An antibody Fv against a cupin domain

One glutamate on a strand of this target, a cupin domain-containing protein from Campylobacterales, faces both an arginine and another glutamate of the starting antibody. Nearby lie aromatic side chains and lysine-bearing loops. All structures and binding outcomes here are computed by a model, with nothing measured.

Target: MNIFENLNIPKVGENFEALYEKDGILIERIISSDTPDIKEYSQPYDEWLVLLKGEATLEINHEMILLEVGDTKLIKKDTPHKVISTKKGTIWLCIHLKNR

Starting antibody: VH: EVQLVESGGGLVQPGGSLRLSCAASGFTISKYEMHWVRQAPGKGLEWLGEIEPKEDETDYADSVKGRFTISADTSKNTAYLQMNSLRAEDTAVYYCARVEQYYSIKIIAYWGQGTLVTVSS VL: DIQMTQSPSSLSASVGDRVTITCRASQDIGERLAWYQQKPGKAPKLLIYSLGWLGSGVPSRFSGSGSGTDFTLTISSLQPEDFATYYCQQFKSLPYTFGQGTKVEIK

A model of the two together, with the target as the first chain:
């Protein structure tokens, strides 16, 4: 599977595709529209992400962070975060570390 | 407070039709997937179908496909289950439910109290 | 369709007991399993999803384990309010399917 192929760019929000899920690890491809969902997340596990295409702004623990291609971010468990803006067709790779 | 209240249940003859309503409060239904689940008397739970508001898309269990239709009226903040060609085996308590989505994880998190549909001659 | 089979169908236990309930999926569902509690005349209530994530207001004596096809719900110290029927449910793919239920009764 090629992360940059078979894109299903949503009209609104994000599409989430699970690529791997085993032993407390979930790896997802996220494809954003230009109208991100305004949802605050605060999971009880660490989450690591990298932006592979496009551009995004996150609010993490009430701080605005711009992400460009190649930027990574570790979001520690129980940290409020939400997507503020994205370019249409932005691609993220997200790794959820569900134990610990 | 999130609340879901089903109504419209009752007694109906085989082959008949009935429309159930699911009135939502504490949230806007157009922003959430709404599902229907039923439970026959003394039996377990059976998923019936869903409506996804972003695309206005529906999906149905094979047992009800072609007979049941799920819809929503955002101006009334209400989801509906239209049941046609009812059979005795459709006798159940019908629940509407709201899904919580966390990335690719979709779980049924909030349930209404249920409404009883009895299909009998 | 993915079939979910629970065991046992019923059990009797005393307050303070450790209770375990198992659920088996007919095919690999990863960790996409939820547990629900249902009391007579009431709607189901979400307890746990994805093994370790508790529903709103759910006490920590409830825990889940397993992956793939075999899953366990554990109540570490049974309380009076825990006497109910418990259902597992896979959320890997549509149609969502439930186990047949496990009734936990007062001994």
């Amino acid at each position: 599977m090629n992360i940059f192929e078979n894109l299903n760019i949503p009209k609104v929000g994000e599409n989430f595709e699970a690529l791997y899920e085993k032993d407390g690890i979930l790896i997802e491809r996220i494809i954003s529209s230009d109208t991100p969902d305004i949802k605050e997340y605060s999971q009880p596990y660490d989450e690591w992400l990298v932006l592979l295409k496009g551009e995004a702004t996150l609010e993490i623990n009430h701080e605005m962070i711009l992400l460009e291609v190649g930027d990574t971010k570790l979001i520690k468990k129980d940290t409020p975060h939400k997507v503020i803006s994205t370019k249409k067709g932005t691609i993220w790779l997200c790794i959820h570390l569900k134990n610990r | 407070e999130v609340q879901l209240v089903e109504s419209g249940g009752g007694l109906v003859q085989p082959g008949g039709s009935l429309r159930l309503s699911c009135a939502a409060s504490g949230f806007t239904i157009s922003k959430y997937e709404m599902h229907w689940v039923r439970q026959a008397p003394g039996k377990g739970l059976e998923w019936l179908g869903e409506i996804e508001p972003k695309e206005d898309e529906t999906d149905y269990a094979d047992s009800v496909k072609g007979r049941f239709t799920i819809s929503a009226d955002t101006s009334k903040n209400t989801a509906y289950l239209q049941m046609n060609s009812l059979r005795a085996e459709d006798t159940a308590v019908y629940y509407c439910a709201r899904v919580e989505q966390y990335y690719s994880i979709k779980i049924i998190a909030y349930w209404g109290q249920g409404t009883l549909v009895t299909v009998s001659s | 369709d993915i079939q979910m089979t629970q065991s046992p169908s019923s059990l009797s236990a005393s307050v303070g007991d450790r209770v375990t309930i198992t659920c088996r999926a007919s095919q690999d569902i990863g960790e996409r399993l939820a547990w629900y509690q249902q009391k007579p005349g009431k709607a189901p209530k979400l307890l746990i999803y994805s093994l370790g994530w508790l529903g709103s207001g759910v006490p920590s004596r409830f825990s889940g384990s397993g992956s793939g096809t075999d899953f366990t719900l554990t109540i570490s110290s049974l309380q009076p309010e825990d006497f109910a029927t418990y259902y597992c449910q896979q959320f890997k793919s549509l149609p969502y399917t439930f186990g047949q239920g496990t009734k936990v009764e007062i001994k």

Antibody residues are marked VH or VL and numbered sequentially along each chain; unmarked residues are the target's. Each design modifies the template, the best sequence so far.

The first design puts isoleucine in place of VH Tyr103, tyrosine in place of VH Ser104, leucine in place of VL Glu31 and tyrosine in place of VL Arg32. The originals hydrogen-bond to Glu47 and Glu28 and form salt bridges with Lys98 and Glu21, respectively. The calculation strongly disfavors it. No reliable pose emerges, perhaps because so many polar links go together.

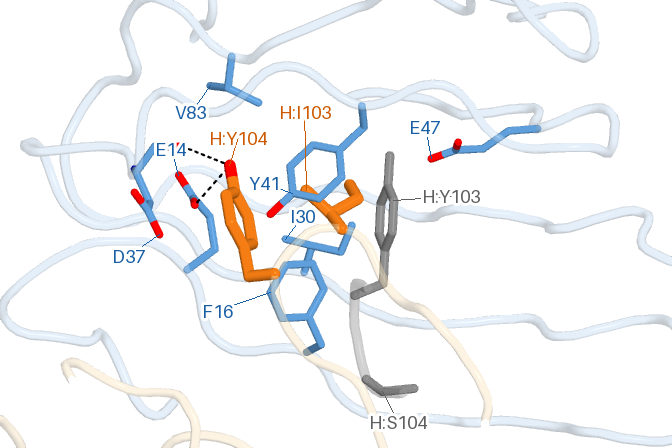
Isoleucine at VH 103 and tyrosine at VH 104 near Phe16 and Glu47, with old side chains gray, new ones orange and target residues blue. The close-ups each come from a single predicted structure, whose polar contacts are dashed; the discussion ignores those that don't recur across predictions.

Next come arginine in place of VH Lys54, which grazes Asp37, threonine in place of VH Ser104, bonded to Glu28, and phenylalanine in place of the noncontacting VL Tyr49. This design is superior by the score and becomes the template. The arginine forms a salt bridge with Asp37, and the phenylalanine meets Pro44. Threonine keeps the Glu28 bonds and, probably through its extra methyl, reaches Glu17 and Ala18. Any of these could contribute.

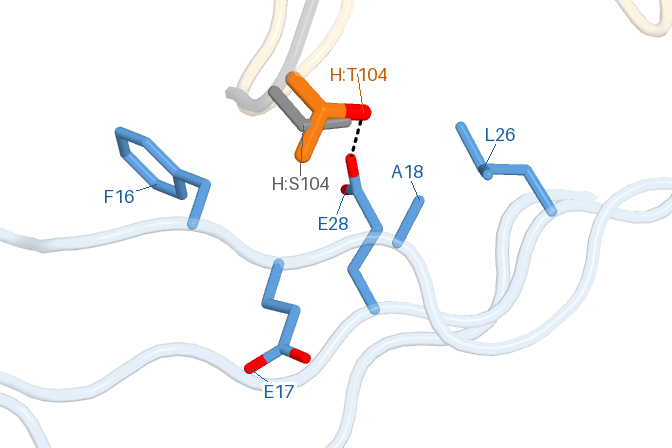
Threonine at VH 104 beside Phe16, Glu17, Ala18 and Glu28.

Glycine in place of VH Tyr103 removes a ring lying against Phe16, Ile30, Tyr41 and His96. With it come phenylalanine in place of VL Leu51 and arginine in place of VL Leu54, neither leucine making steady contact. The result is far inferior by the score. The phenylalanine reaches Glu21, but the pose shifts and VH Thr104 loses Glu17 and Ala18, a possible cost.

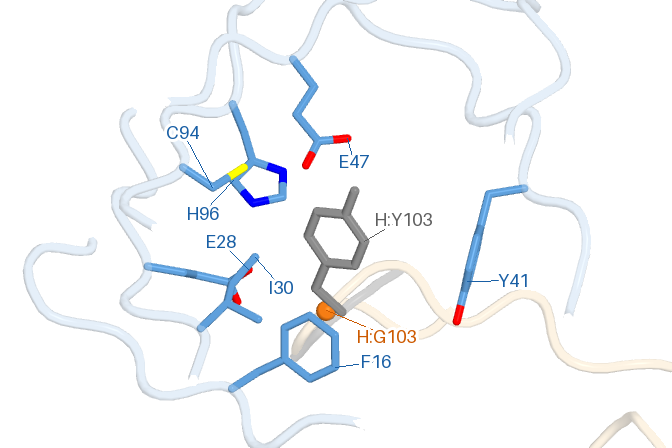
Glycine at VH 103 amid Phe16, Ile30, Tyr41 and His96.

Another design has glutamate in place of VH Ile105, which rests on Leu26, phenylalanine in place of VL Glu31, bonded to the Asp23 backbone, and arginine in place of VL Ser50, barely reaching Glu21. It is heavily disfavored by the calculation. The pose is uncertain; a charge against greasy Leu26 is one plausible liability.

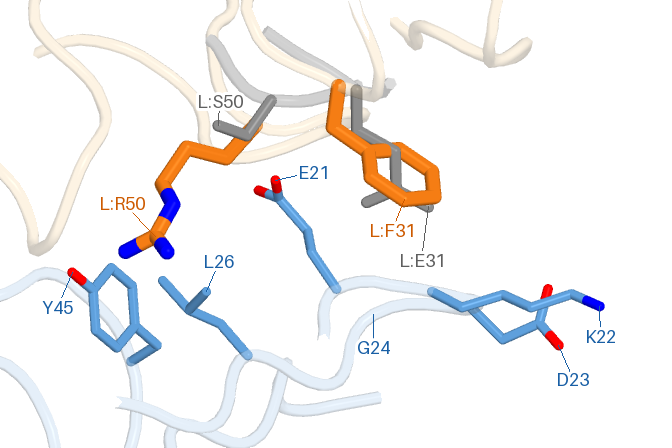
Phenylalanine at VL 31 and arginine at VL 50, overlaid on the template's pose near Glu21 and Asp23.

Glycine in place of VH Tyr103, which also bonds to Gln43 and Glu47, now joins leucine in place of VH Ile29 and tyrosine in place of VL Lys92, both without steady contacts. By the score, this is much inferior. Neither companion gains a contact, so seemingly nothing offsets the lost ring.

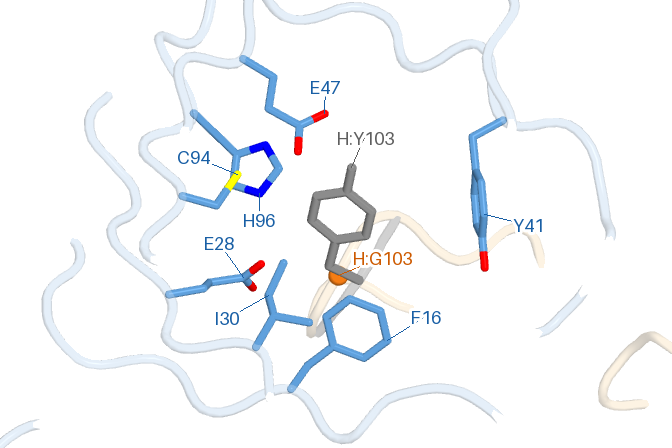
Glycine at VH 103 near Phe16, Glu28 and Glu47.

The same glycine in place of VH Tyr103 accompanies arginine in place of VH Lys31, which brushes Lys39, lysine in place of the noncontacting VL Gly30, and tyrosine in place of VL Phe49, on Pro44. The calculation disfavors this sharply. Without a dependable pose, the cause stays open.

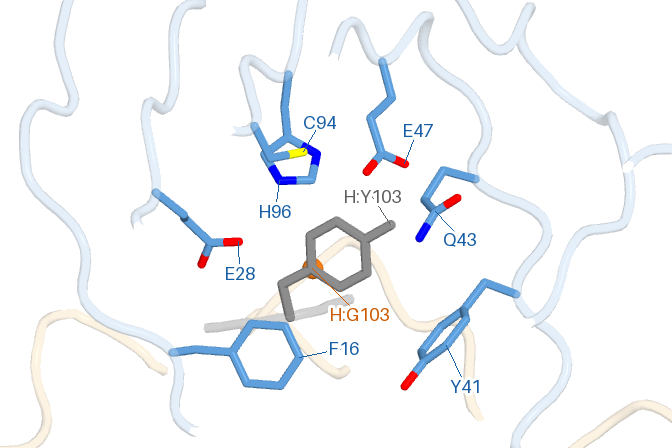
Glycine at VH 103 near Tyr41, Gln43 and Glu47.

Glycine in place of VH Tyr103 is then combined with leucine in place of both VH Ile29 and VL Gly30, neither in steady contact, and serine in place of VL Glu31, which lies against Glu21 and Lys22. This design is far inferior by the score. It has no trustworthy pose to explain why.

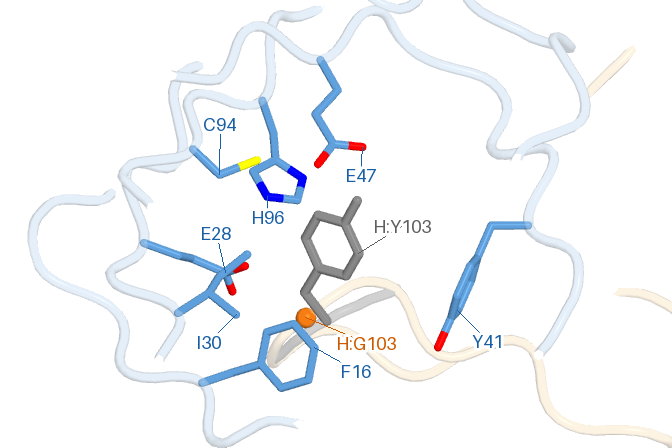
Glycine at VH 103 with Ile30, Tyr41 and His96.

The next design sets glycine in place of VH Tyr103 alongside proline in place of VH Lys31, near Lys39, leucine in place of VH Ile105, on Leu26, and lysine in place of the noncontacting VL Gly30. The calculation favors it, and all four replacements enter the template. Proline packs against Lys39 and bonds to it through the backbone, leucine keeps Leu26, and the new lysine meets Glu21. Removing a positive charge beside Lys39 may help, though no replacement is isolated. The tyrosine is evidently dispensable in this combination.

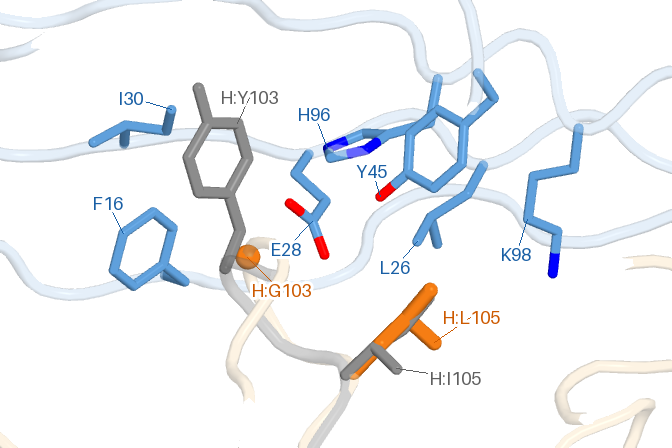
Glycine at VH 103 and leucine at VH 105 near Phe16, Leu26 and Glu28.

Now tryptophan goes in place of VH Tyr32, which leans on Lys39, with arginine in place of VL Ser50 and phenylalanine in place of VL Leu51, which skim Lys98 and Arg100, respectively. The design is markedly inferior by the score. Arginine gains a salt bridge to Glu21, but the pose moves, breaking contact with Leu26 and the Lys98 bridge. The added bulk may fit poorly.

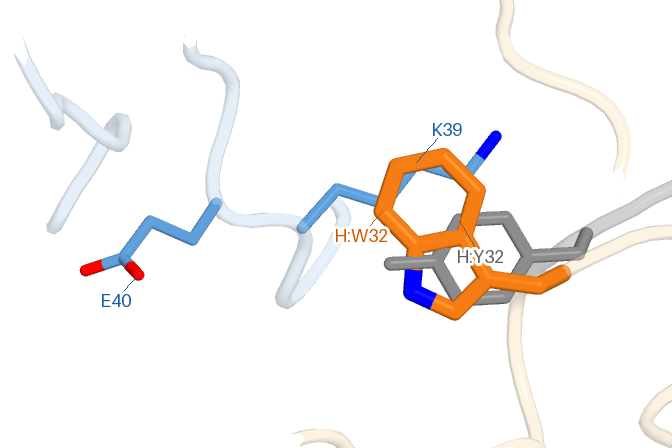
Tryptophan at VH 32 beside Lys39 and Glu40.

Lysine in place of VH Thr104, the partner of Glu28, comes with threonine in place of VL Leu51, near Arg100, and aspartate in place of VL Trp53, which covers Pro44, Tyr45 and Lys98. The calculation strongly disfavors them. No convincing pose forms, plausibly because both a short hydroxyl side chain and a broad ring are lost.

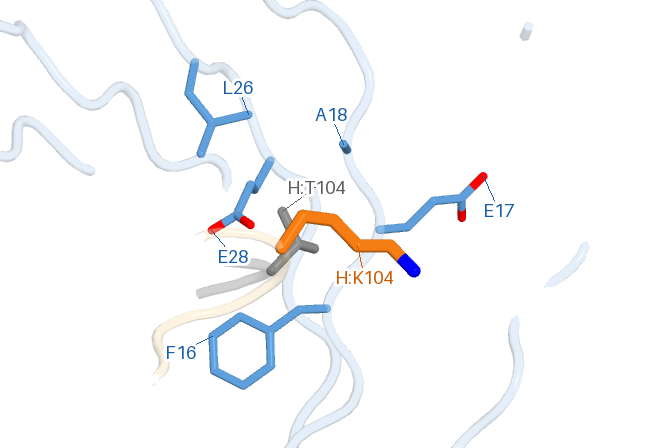
Lysine at VH 104 near Phe16 and Glu28.

Serine goes in place of both VH Tyr32, on Lys39, and VH Gly103, barely meeting Phe16. Tyrosine in place of VL Lys30, on Glu21, and asparagine in place of VL Glu31, paired with Lys98, complete the design. It proves much inferior by the score. The pose is unresolved, though contacts on both chains are at stake.

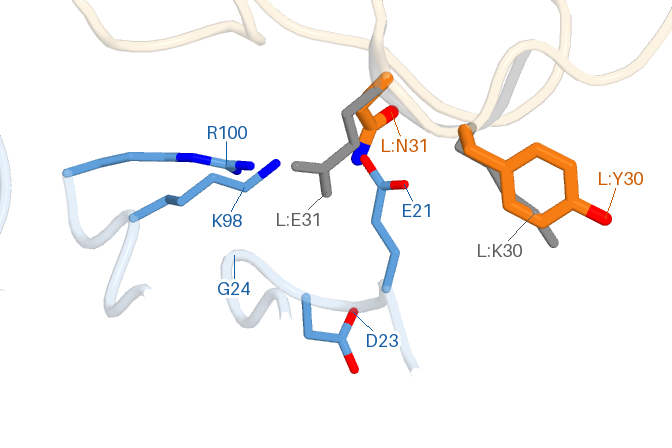
Tyrosine at VL 30 and asparagine at VL 31, overlaid on the template's pose near Glu21 and Lys98.

Tyrosine in place of VL Glu31 and glycine in place of VL Arg32 remove the bridges to Lys98 and Glu21, while glycine in place of VL Phe49 removes a ring from Pro44. This is heavily disfavored by the calculation. No credible pose remains, perhaps because glycine supplies neither charge nor packing.

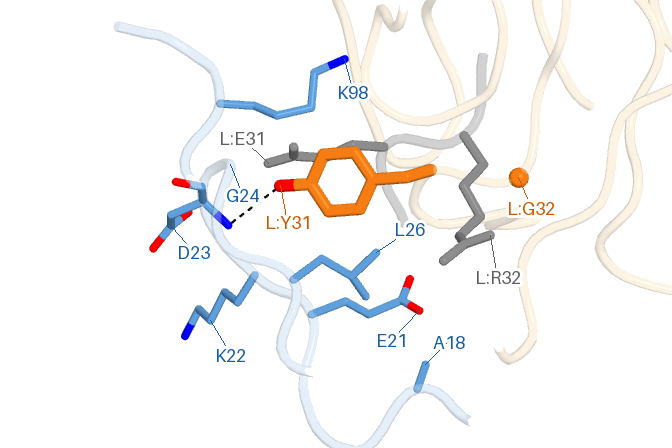
Tyrosine at VL 31 and glycine at VL 32 near Glu21 and Lys98.

Another VL design has serine in place of VL Glu31, bridged to Lys98, phenylalanine in place of VL Leu51, grazing Arg100, and leucine in place of the noncontacting VL Gly55. Superior by the score, it becomes the template. Serine hydrogen-bonds to Glu21, which a glutamate would tend to repel. Phenylalanine lies across Glu21, Lys22, Gly24 and Ile25, while leucine only brushes Pro44. Both the serine and the phenylalanine appear in earlier disfavored designs, so context seems to matter.

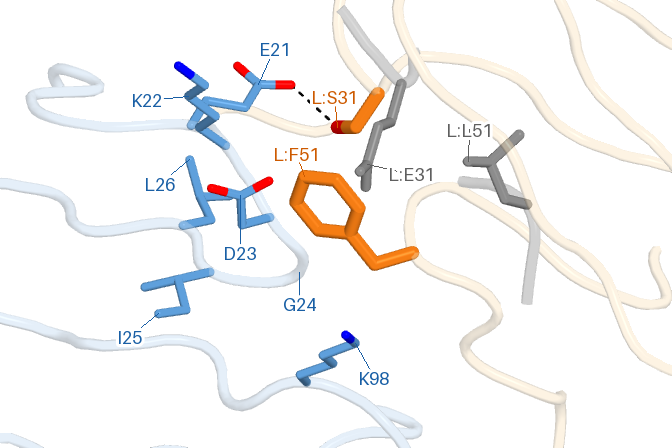
Serine at VL 31 and phenylalanine at VL 51 beside Glu21, Lys22, Gly24 and Ile25.

Next are asparagine in place of VH Pro31, on Lys39, serine in place of VH Thr104, bonded to Glu28, and arginine in place of VL Leu54, at the edge of Pro44. The design is about level by the score, and the template stays. Serine gives up Glu17 and Ala18 but keeps the Glu28 bonds, suggesting that the hydroxyl matters more than the methyl. Asparagine only grazes Lys39.

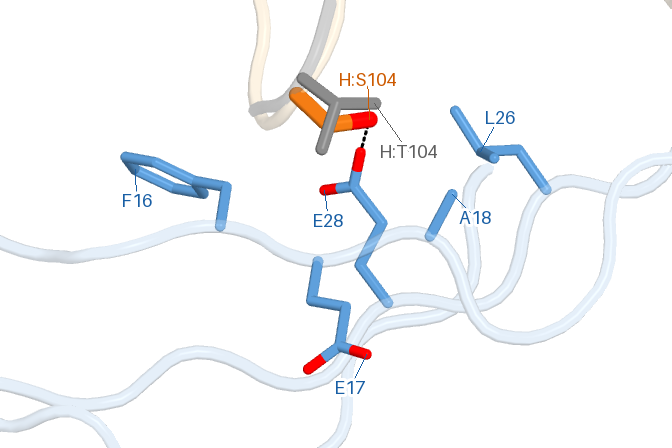
Serine at VH 104 near Phe16, Ala18 and Glu28.

Phenylalanine in place of VH Tyr102 and isoleucine in place of VL Phe49 alter two rings on Pro44 and Tyr45. They come with asparagine in place of VH Gly103, near Glu28, and tyrosine in place of VL Phe51, along Glu21 and Lys22. The calculation disfavors this by a wide margin. Asparagine adds hydrogen bonds, but isoleucine misses Tyr45, tyrosine leaves Glu21, and VL Trp53 loses its bond to the Leu97 backbone. These losses may outweigh the gains.

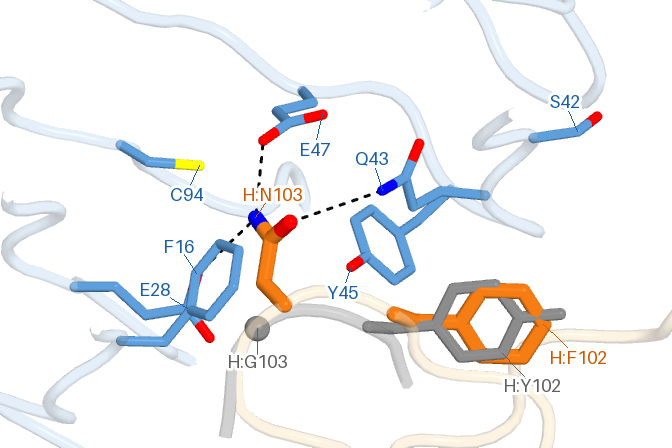
Phenylalanine at VH 102 and asparagine at VH 103 near Glu28, Gln43 and Tyr45.

Glutamate in place of VH Gly103, near Glu28, joins tyrosine in place of both VL Phe51, on Glu21, and VL Trp53, which spans Tyr45, His96, Leu97 and Asn99. The result is inferior by the score. Glutamate bonds to Tyr45 and His96 but sits close to Glu28 and Glu47, probably repelling them. The tyrosines give up Glu21 and the stretch from His96 to Asn99.

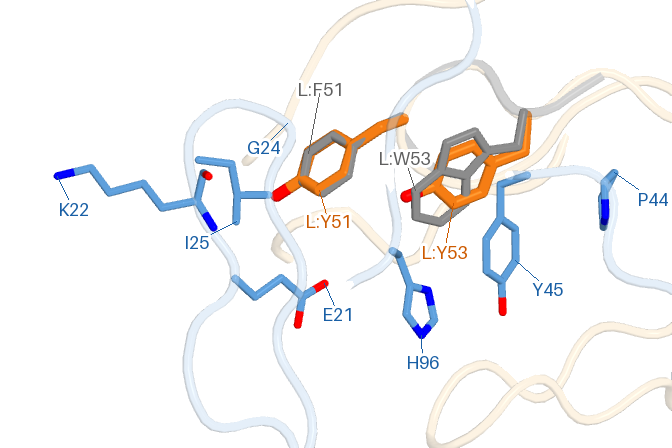
Tyrosines at VL 51 and VL 53 near Glu21, Tyr45 and His96.

The best design overall is the template that gains VL Ser31, Phe51 and Leu55. It is far superior to the start by the score, with a confidently predicted interface.

Final antibody: VH: EVQLVESGGGLVQPGGSLRLSCAASGFTISPYEMHWVRQAPGKGLEWLGEIEPREDETDYADSVKGRFTISADTSKNTAYLQMNSLRAEDTAVYYCARVEQYGTLKIIAYWGQGTLVTVSS VL: DIQMTQSPSSLSASVGDRVTITCRASQDIKSRLAWYQQKPGKAPKLLIFSFGWLLSGVPSRFSGSGSGTDFTLTISSLQPEDFATYYCQQFKSLPYTFGQGTKVEIK

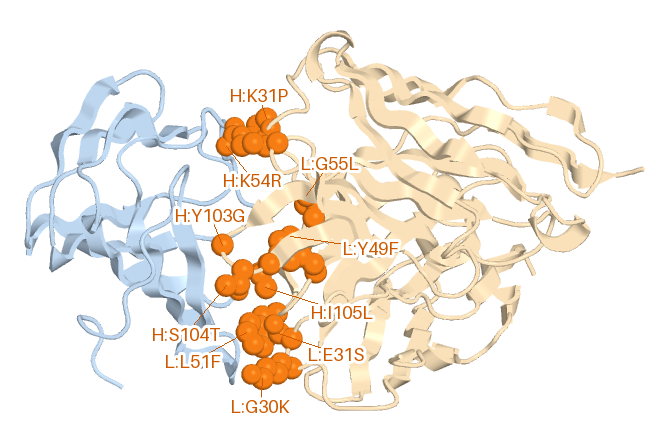
The final complex, with the target pale blue, the antibody pale orange and side chains differing from the start as orange spheres.

The predictions favor surrounding Glu21 with positive and hydroxyl side chains, here VL Lys30, Ser31 and Arg32, with VL Phe51 alongside. Glu28 suits threonine or serine at VH 104, and Leu26 an aliphatic residue at VH 105. The Pro44 and Tyr45 patch takes rings at VH 102, VL 49 and VL 53, where tryptophan also reaches His96 and Leu97. VH Arg54 pairs with Asp37, and VH Tyr32 rests on Lys39.

Because replacements come in groups, the warnings are inferences. The predictions argue against acids facing Leu26 or the Glu28 and Glu47 pair, long side chains at VH 104, arginine at VL 50, and shrinking the rings at VL 49 and VL 53. Glycine at VH 103 is favored only with suitable companions.